A nanobody against a sporulation and cell division repeat protein

An arginine sits on a loop of this target, a sporulation and cell division repeat protein from Enterobacterales, offering a binder a positive charge and a flat surface to lie against. All structures and outcomes described here were predicted by computation, and none was measured.

Target sequence: MEPPKPKVEAPPAPKPEPKPVVEEKAAPTGKAYVVQLGALKNADKVNEIVGKLRGAGYRVYTSPSTPVQGKITRILVGPDASKDKLKGSLGELKQLSGLSGVVMGYTPN

Starting nanobody: EVQLQESGGGLVQAGGSLRLSCAASGRTAGIKYMGWFRQAPGKEREFVAEINVNDGTPYYADSVKGRFTISRDNAKNTVYLQMNSLKPEDTAVYYCAAAEDNTPKYDYWGQGTQVTVSS

Folding the sequences together gives this model.
């Protein structure tokens, strides 16, 4: 009996704009997770969603840190060492943002 | 668990400055982030600034970038918000908040301090 791989599917279709890779810091030894809520080109919509999430007390950031109309901005929540806490937040995150998030591994920079 | 106490609010003329303080007490060893939020009458609470209390890295809302500076004093478990070039739009109750390492939310909140900026 082989359990299926637990890895989630790739994020939705838009080509993600990667964060710059910096070698200045080693990755932490512990695991961390984030929720990626979406990757959007509409900067006003990103700002609206981020504002609602932050108003509810979530630690939210974007990649890149300043949304630009017409360019992909990823909305991220966390990080959290507890995958279960992030999964437990998905319902409220969807209610506030209209987006279904995906919990994924995160290496802090 | 963790208690947060704000101070330093008040009335100030536009263009003026105020410095807010937030002292943390209790089980503070697990706190990694402290920040400031504000809420004006009839509006949703909005993020102002946050600092990683372990390394001092700040992050600001665009609306305050360049005018506000968040800082820390680790010996006192206190963070500060220096607010310069204040505008009437900055009028709000300012709340201090704290988050433990690896948590998606700020779980600890102060009672708030009023900042009023008159023209």

Numbering runs sequentially along each chain and follows no antibody convention. At the start, the binder's CDR3 loop made backbone hydrogen bonds with target G57, R59 and A81, while CDR1 touched R59 and CDR2 touched R54. Each step mutated the best design so far, the incumbent, and was judged against it.

The first step changed D to W at position 55 in CDR2, where the aspartate had no lasting target contact. The mutation was predicted to be damaging. The complex could not be modelled reliably, leaving the cause unclear.

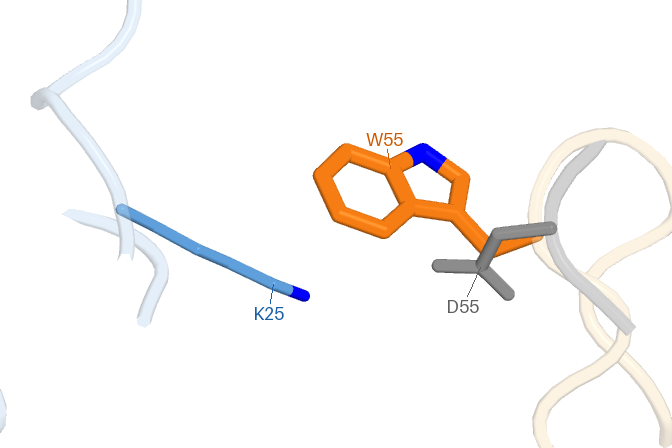
D to W at position 55, overlaid on the earlier complex, with the old side chain gray, the new one orange and target K25 blue. Each close-up shows one of several predicted models, with close polar atoms joined by dashes; a bond that most other predictions lack is treated as absent in the text.

Next came P to Y at position 104 in CDR3. The proline lay against target D80 and L86 and shared a backbone hydrogen bond with R59. This variant scored above the incumbent and replaced it. In a shifted complex, tyrosine kept those contacts, reached target Y58, V77 and K85, and added a hydrogen bond to S89 and a backbone one with D80. Filling this pocket probably outweighed binder K105 losing touch with target G57.

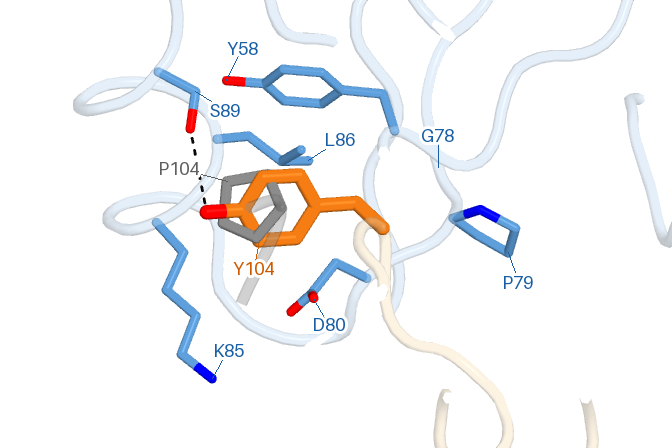
P to Y at position 104, among target Y58, D80, K85, L86 and S89.

Y to F at position 106 altered a CDR3 residue that rested on target G57 and bonded to its backbone. The change was tolerated without gain, so the incumbent stayed. Phenylalanine kept these contacts and also touched target R59, suggesting that the hydroxyl was dispensable.

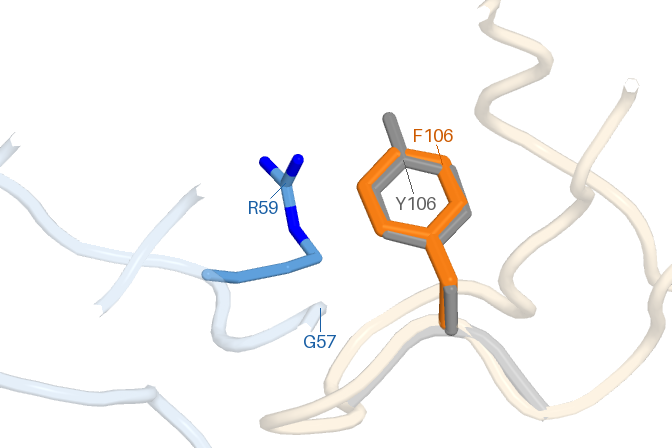
Y to F at position 106 near target G57 and R59, with the old binder overlaid on the new complex.

The following step paired P to W at position 58 in CDR2 with T to Y at position 103 in CDR3. The proline had no regular target partner, whereas the threonine hydrogen-bonded to target D80. The pair scored far below the incumbent. No dependable complex emerged, and either bulky ring could have been responsible.

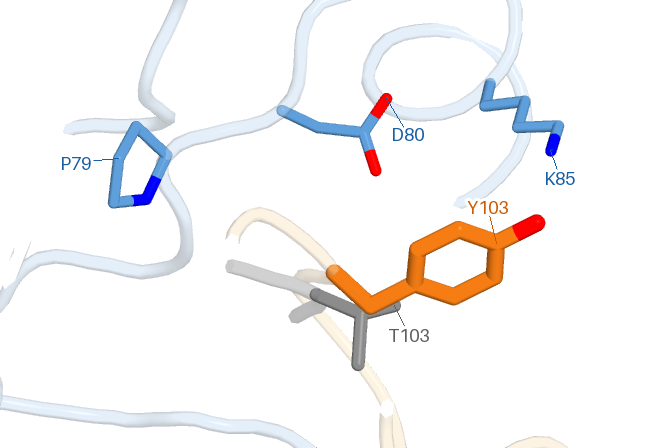
T to Y at position 103, beside target P79, D80 and K85.

E to D at position 50 in CDR2 was combined with N to V at position 102 in CDR3. The glutamate formed a salt bridge with target R59, and the asparagine grazed P79, D80 and A81. The result was a much poorer predicted binder. Its placement was uncertain, and the two effects could not be separated.

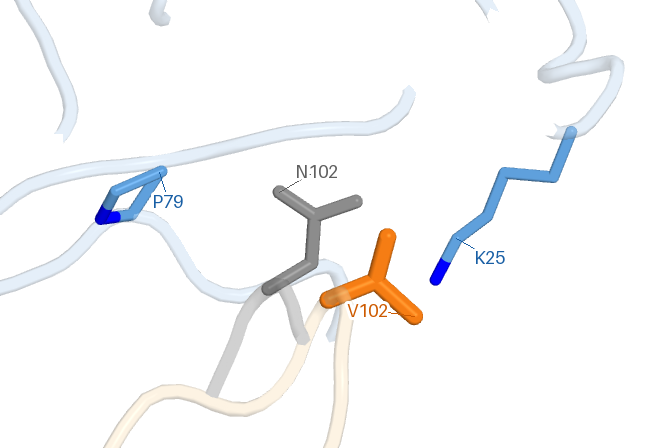
N to V at position 102, overlaid on the earlier complex near target K25 and P79.

Another step joined Y to V at position 33 in CDR1 with T to I at position 103. The tyrosine lay against target R59 and hydrogen-bonded to it, while the threonine bonded to D80. Together they were predicted to be severely damaging. No reliable arrangement was found, perhaps because neither new side chain can form hydrogen bonds.

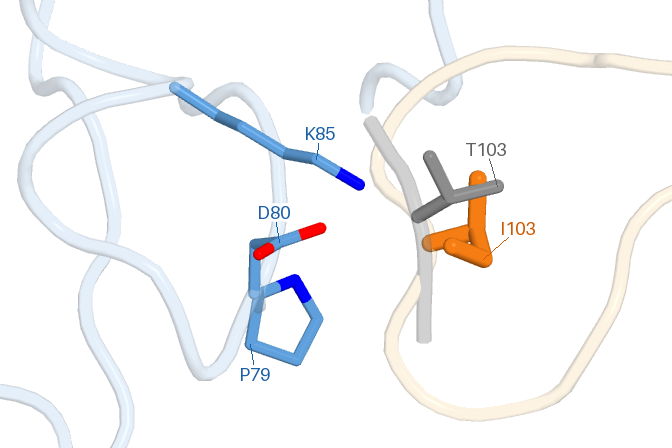
T to I at position 103, beside target P79, D80 and K85.

In CDR2, Y to F at position 59 changed a ring that leaned on target R54 and hydrogen-bonded to it. The variant scored about level and was not adopted. Phenylalanine only brushed R54, so a close contact there seemed unnecessary.

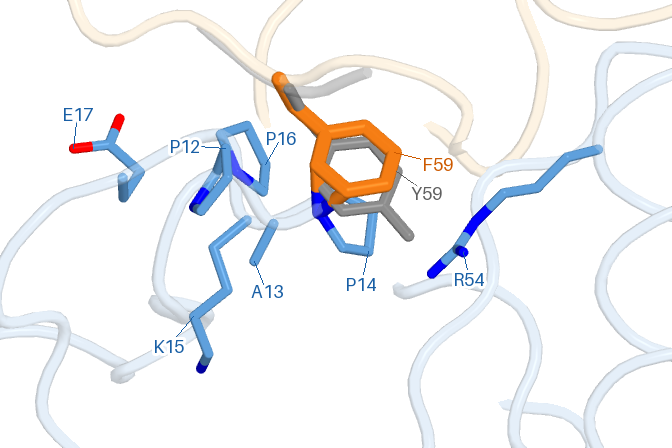
Y to F at binder position 59, with target R54 and residues P12 to E17.

Y to Q at position 33 was then tried with D to E at position 101 in CDR3. The tyrosine engaged target R59, and the aspartate had no stable target contact. This pair scored below the incumbent. Glutamine scarcely reached R59 and glutamate found no partner, although binder T103 gained a backbone hydrogen bond with R59. The lost ring was the likelier cause, but this step did not isolate it.

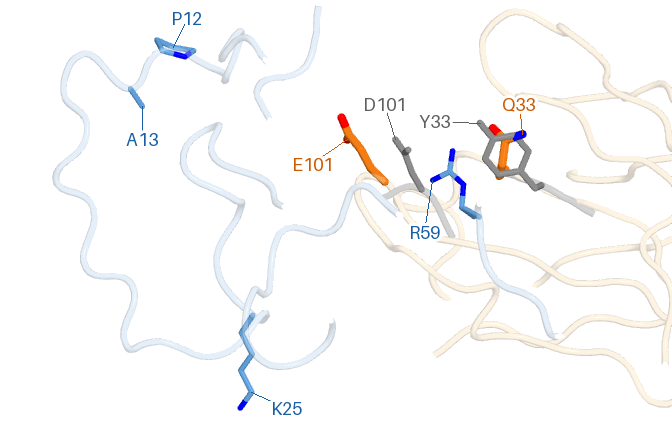
Y to Q at position 33 and D to E at position 101, with target P12, A13, K25 and R59.

T to D at position 103 replaced the threonine that hydrogen-bonded to target D80. A poorer predicted binder resulted. The new carboxylate sat close to that of D80, where the like charges probably repelled each other.

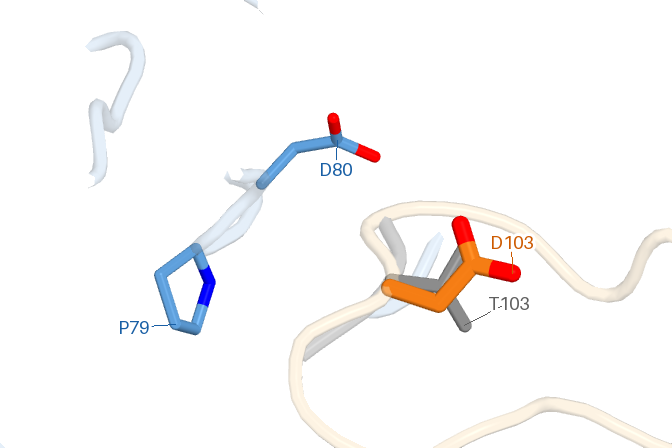
T to D at position 103, near target P79 and D80.

Tested alone, E to D at position 50 shortened the side chain that bridged to target R59. The prediction was that this was damaging. Aspartate held no persistent contact, and a new backbone hydrogen bond between binder T103 and R59 did not compensate. The charge apparently needed glutamate's reach.

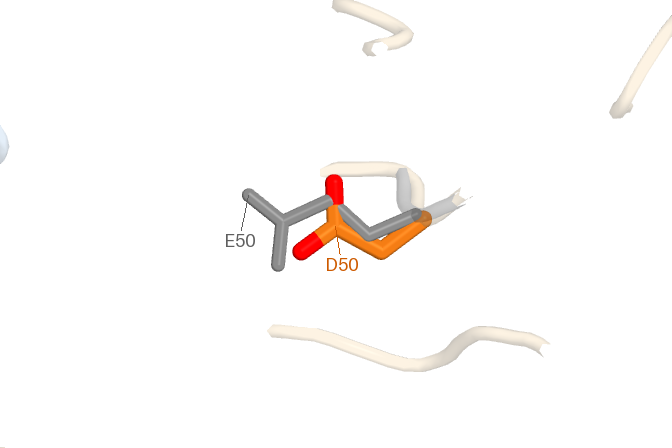
E to D at position 50, with the old binder overlaid on the new complex.

Y to Q at position 33 was also made singly, replacing the ring against target R59. It scored below the incumbent. Glutamine again made only glancing contact with R59, so this mutation could account for the earlier loss alongside binder E101.

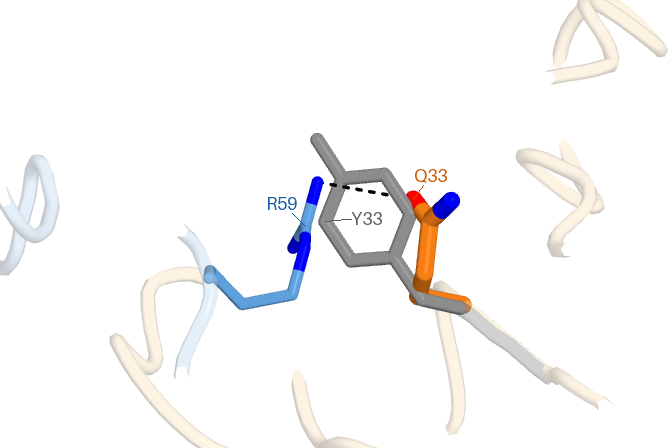
Y to Q at position 33 near target R59, with the old binder overlaid on the new complex.

Y to H at position 104 changed the ring lodged among target Y58, V77, D80, K85 and L86 and bonded to S89. It was predicted to be highly advantageous and gave the new incumbent. Histidine preserved these contacts, pressed against S89 and added a side-chain hydrogen bond to D80. As the binder shifted, its N102 regained a backbone bond with target A81. The smaller ring, whose nitrogens can donate or accept hydrogen bonds, plausibly suited this partly polar pocket better.

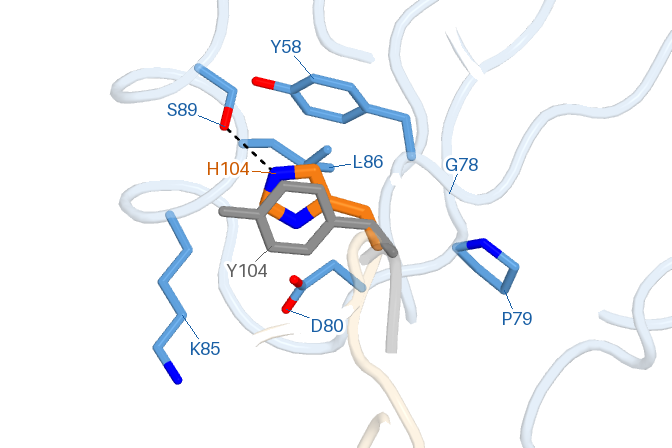
Y to H at position 104, among target Y58, D80, K85, L86 and S89.

H to Y at position 104 was next coupled with K to R at position 105 in CDR3. The histidine bonded to target D80 and S89, while the lysine lay on Y58 and formed a salt bridge with E92. The variant scored far below the incumbent. Arginine kept lysine's contacts, but the side-chain bond to D80 disappeared, as did the bond from binder N102 to target A81. These losses apparently outweighed new contacts with target P79 and R59.

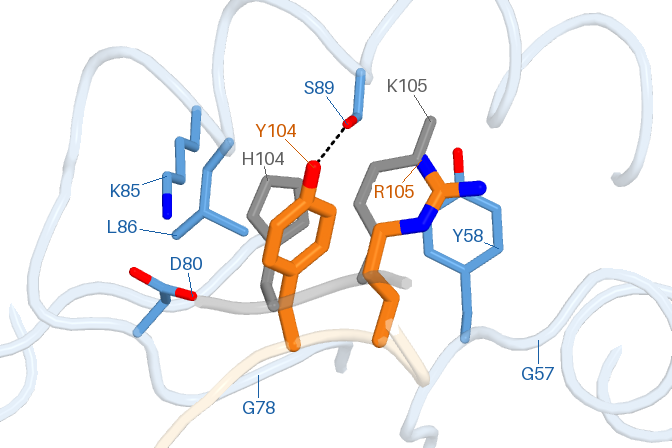
H to Y at position 104 and K to R at position 105, with target Y58, D80, L86 and S89.

Y to Q at position 33 and K to V at position 105 together altered the partners of target R59, Y58 and E92. This was a far poorer predicted binder. It could not be placed with confidence, though losing both the ring and the salt bridge was a plausible cause.

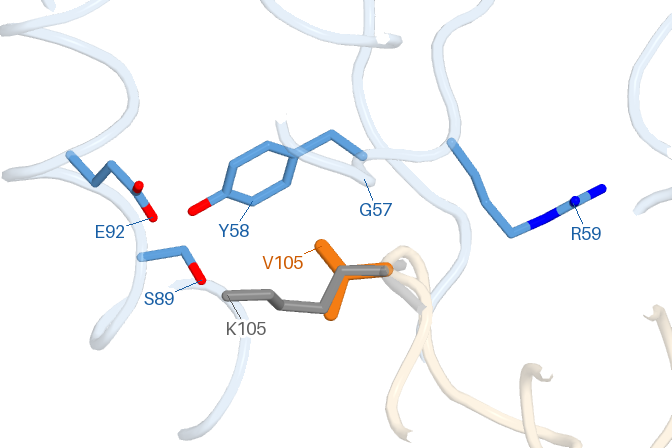
K to V at position 105, overlaid on the earlier complex near target Y58, R59 and E92.

K to Y at position 32 in CDR1 accompanied E to Q at position 50. The lysine had no steady partner, while the glutamate now bridged to target K25 and R59. The combination was predicted to be damaging. Tyrosine made no lasting contact, glutamine merely skimmed target P14, and binder Y59 stopped resting on target R54. The missing negative charge probably mattered, although it was not isolated.

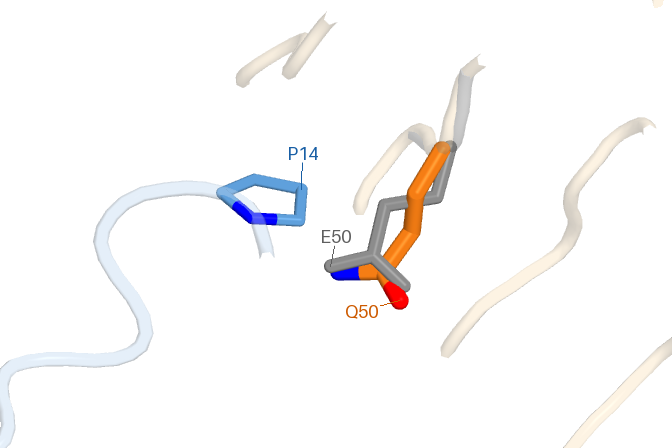
E to Q at position 50 near target P14, with the old binder overlaid on the new complex.

K to R at position 105 was then made alone, at the residue contacting target Y58 and E92. It was tolerated, with no advantage, and lysine stayed. Arginine reproduced both interactions, which pointed to the removal of histidine as the cause of the large loss when those mutations were paired.

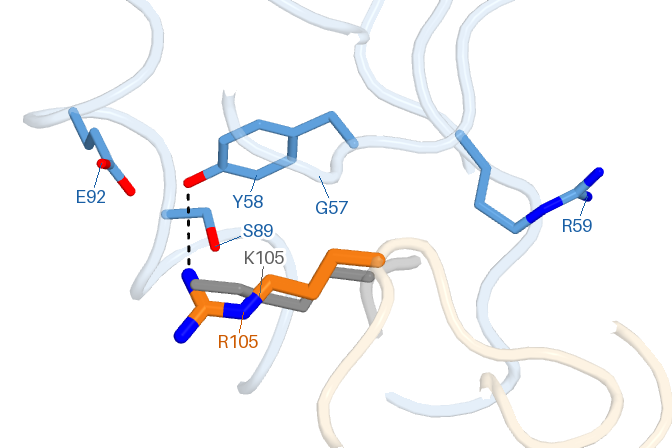
K to R at position 105, near target Y58, S89 and E92.

M to I at position 34 in CDR1 came with N to L at position 102. The methionine had no sustained target contact, and the asparagine shared a backbone bond with target A81. A better predicted binder emerged, and both mutations were carried forward. Leucine kept that bond and settled against target P79 and A81, while binder Y106 gained contact with target R59. The nonpolar packing may have helped, but isoleucine, despite lacking a target partner, could have contributed indirectly.

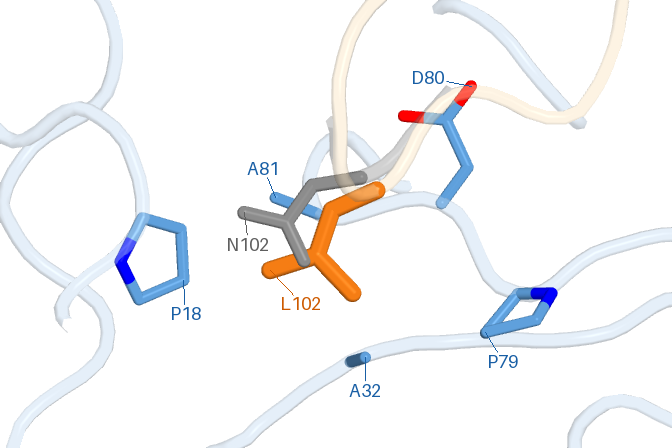
N to L at position 102 near target P79, D80 and A81, with the old binder overlaid on the new complex.

Y to W at position 33 enlarged the ring lying on target R59. It scored about the same as the incumbent, which was retained. Tryptophan still covered R59, suggesting that either aromatic ring could serve, although the binder shifted and its Y59 lost contact with target R54.

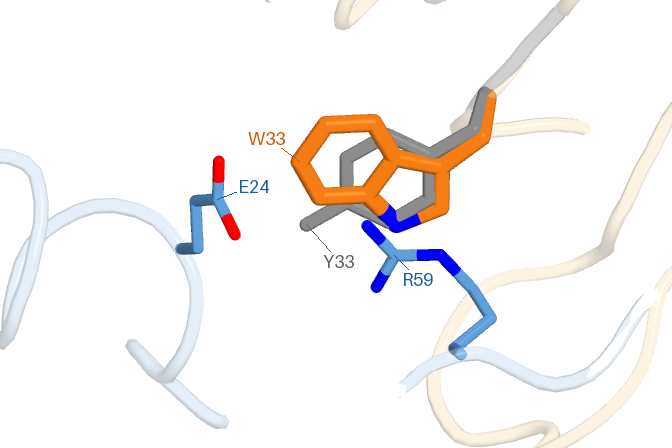
Y to W at position 33 near target E24 and R59, with the old binder overlaid on the new complex.

The best design therefore carried I34, L102 and H104. It was a far better predicted binder than the start, with a confidently modelled interface.

Final nanobody: EVQLQESGGGLVQAGGSLRLSCAASGRTAGIKYIGWFRQAPGKEREFVAEINVNDGTPYYADSVKGRFTISRDNAKNTVYLQMNSLKPEDTAVYYCAAAEDLTHKYDYWGQGTQVTVSS

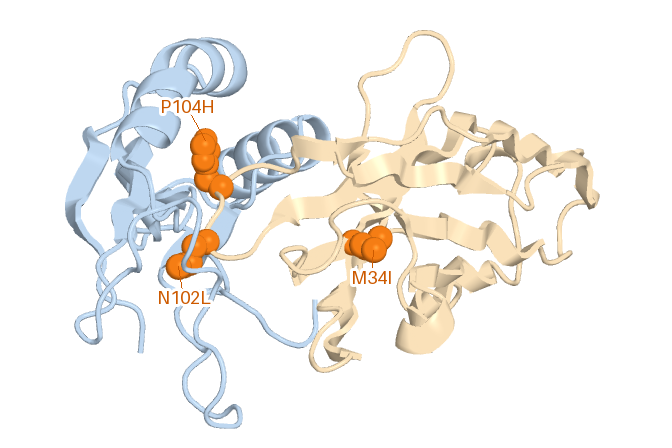
The final complex, with the target pale blue, the binder pale orange and side chains that differ from the start as orange spheres.

Against this target, the predictions favor a CDR3 whose backbone pairs with target G57, R59 and A81, supported by framework residues F37, R45, F47 and W109 along target R54 to G57. At binder position 104 they favor a compact ring that bonds to target D80 and S89, with histidine ahead of tyrosine and tyrosine ahead of proline. Target R59 is best served by an aromatic ring at binder position 33 and glutamate at 50, and target E92 by lysine or arginine at 105. Leucine at 102 is favored, though it was tested only with isoleucine at 34. The hydroxyls of binder Y59 and Y106 each appear optional.

The predictions disfavor glutamine at binder position 33, a shorter acid at 50, tryptophan at 55 and a negative charge at 103 beside target D80. A neutral residue at 50, valine at 102 or 105 and bulky residues at 103 also warrant caution, though they were tried only in paired mutations.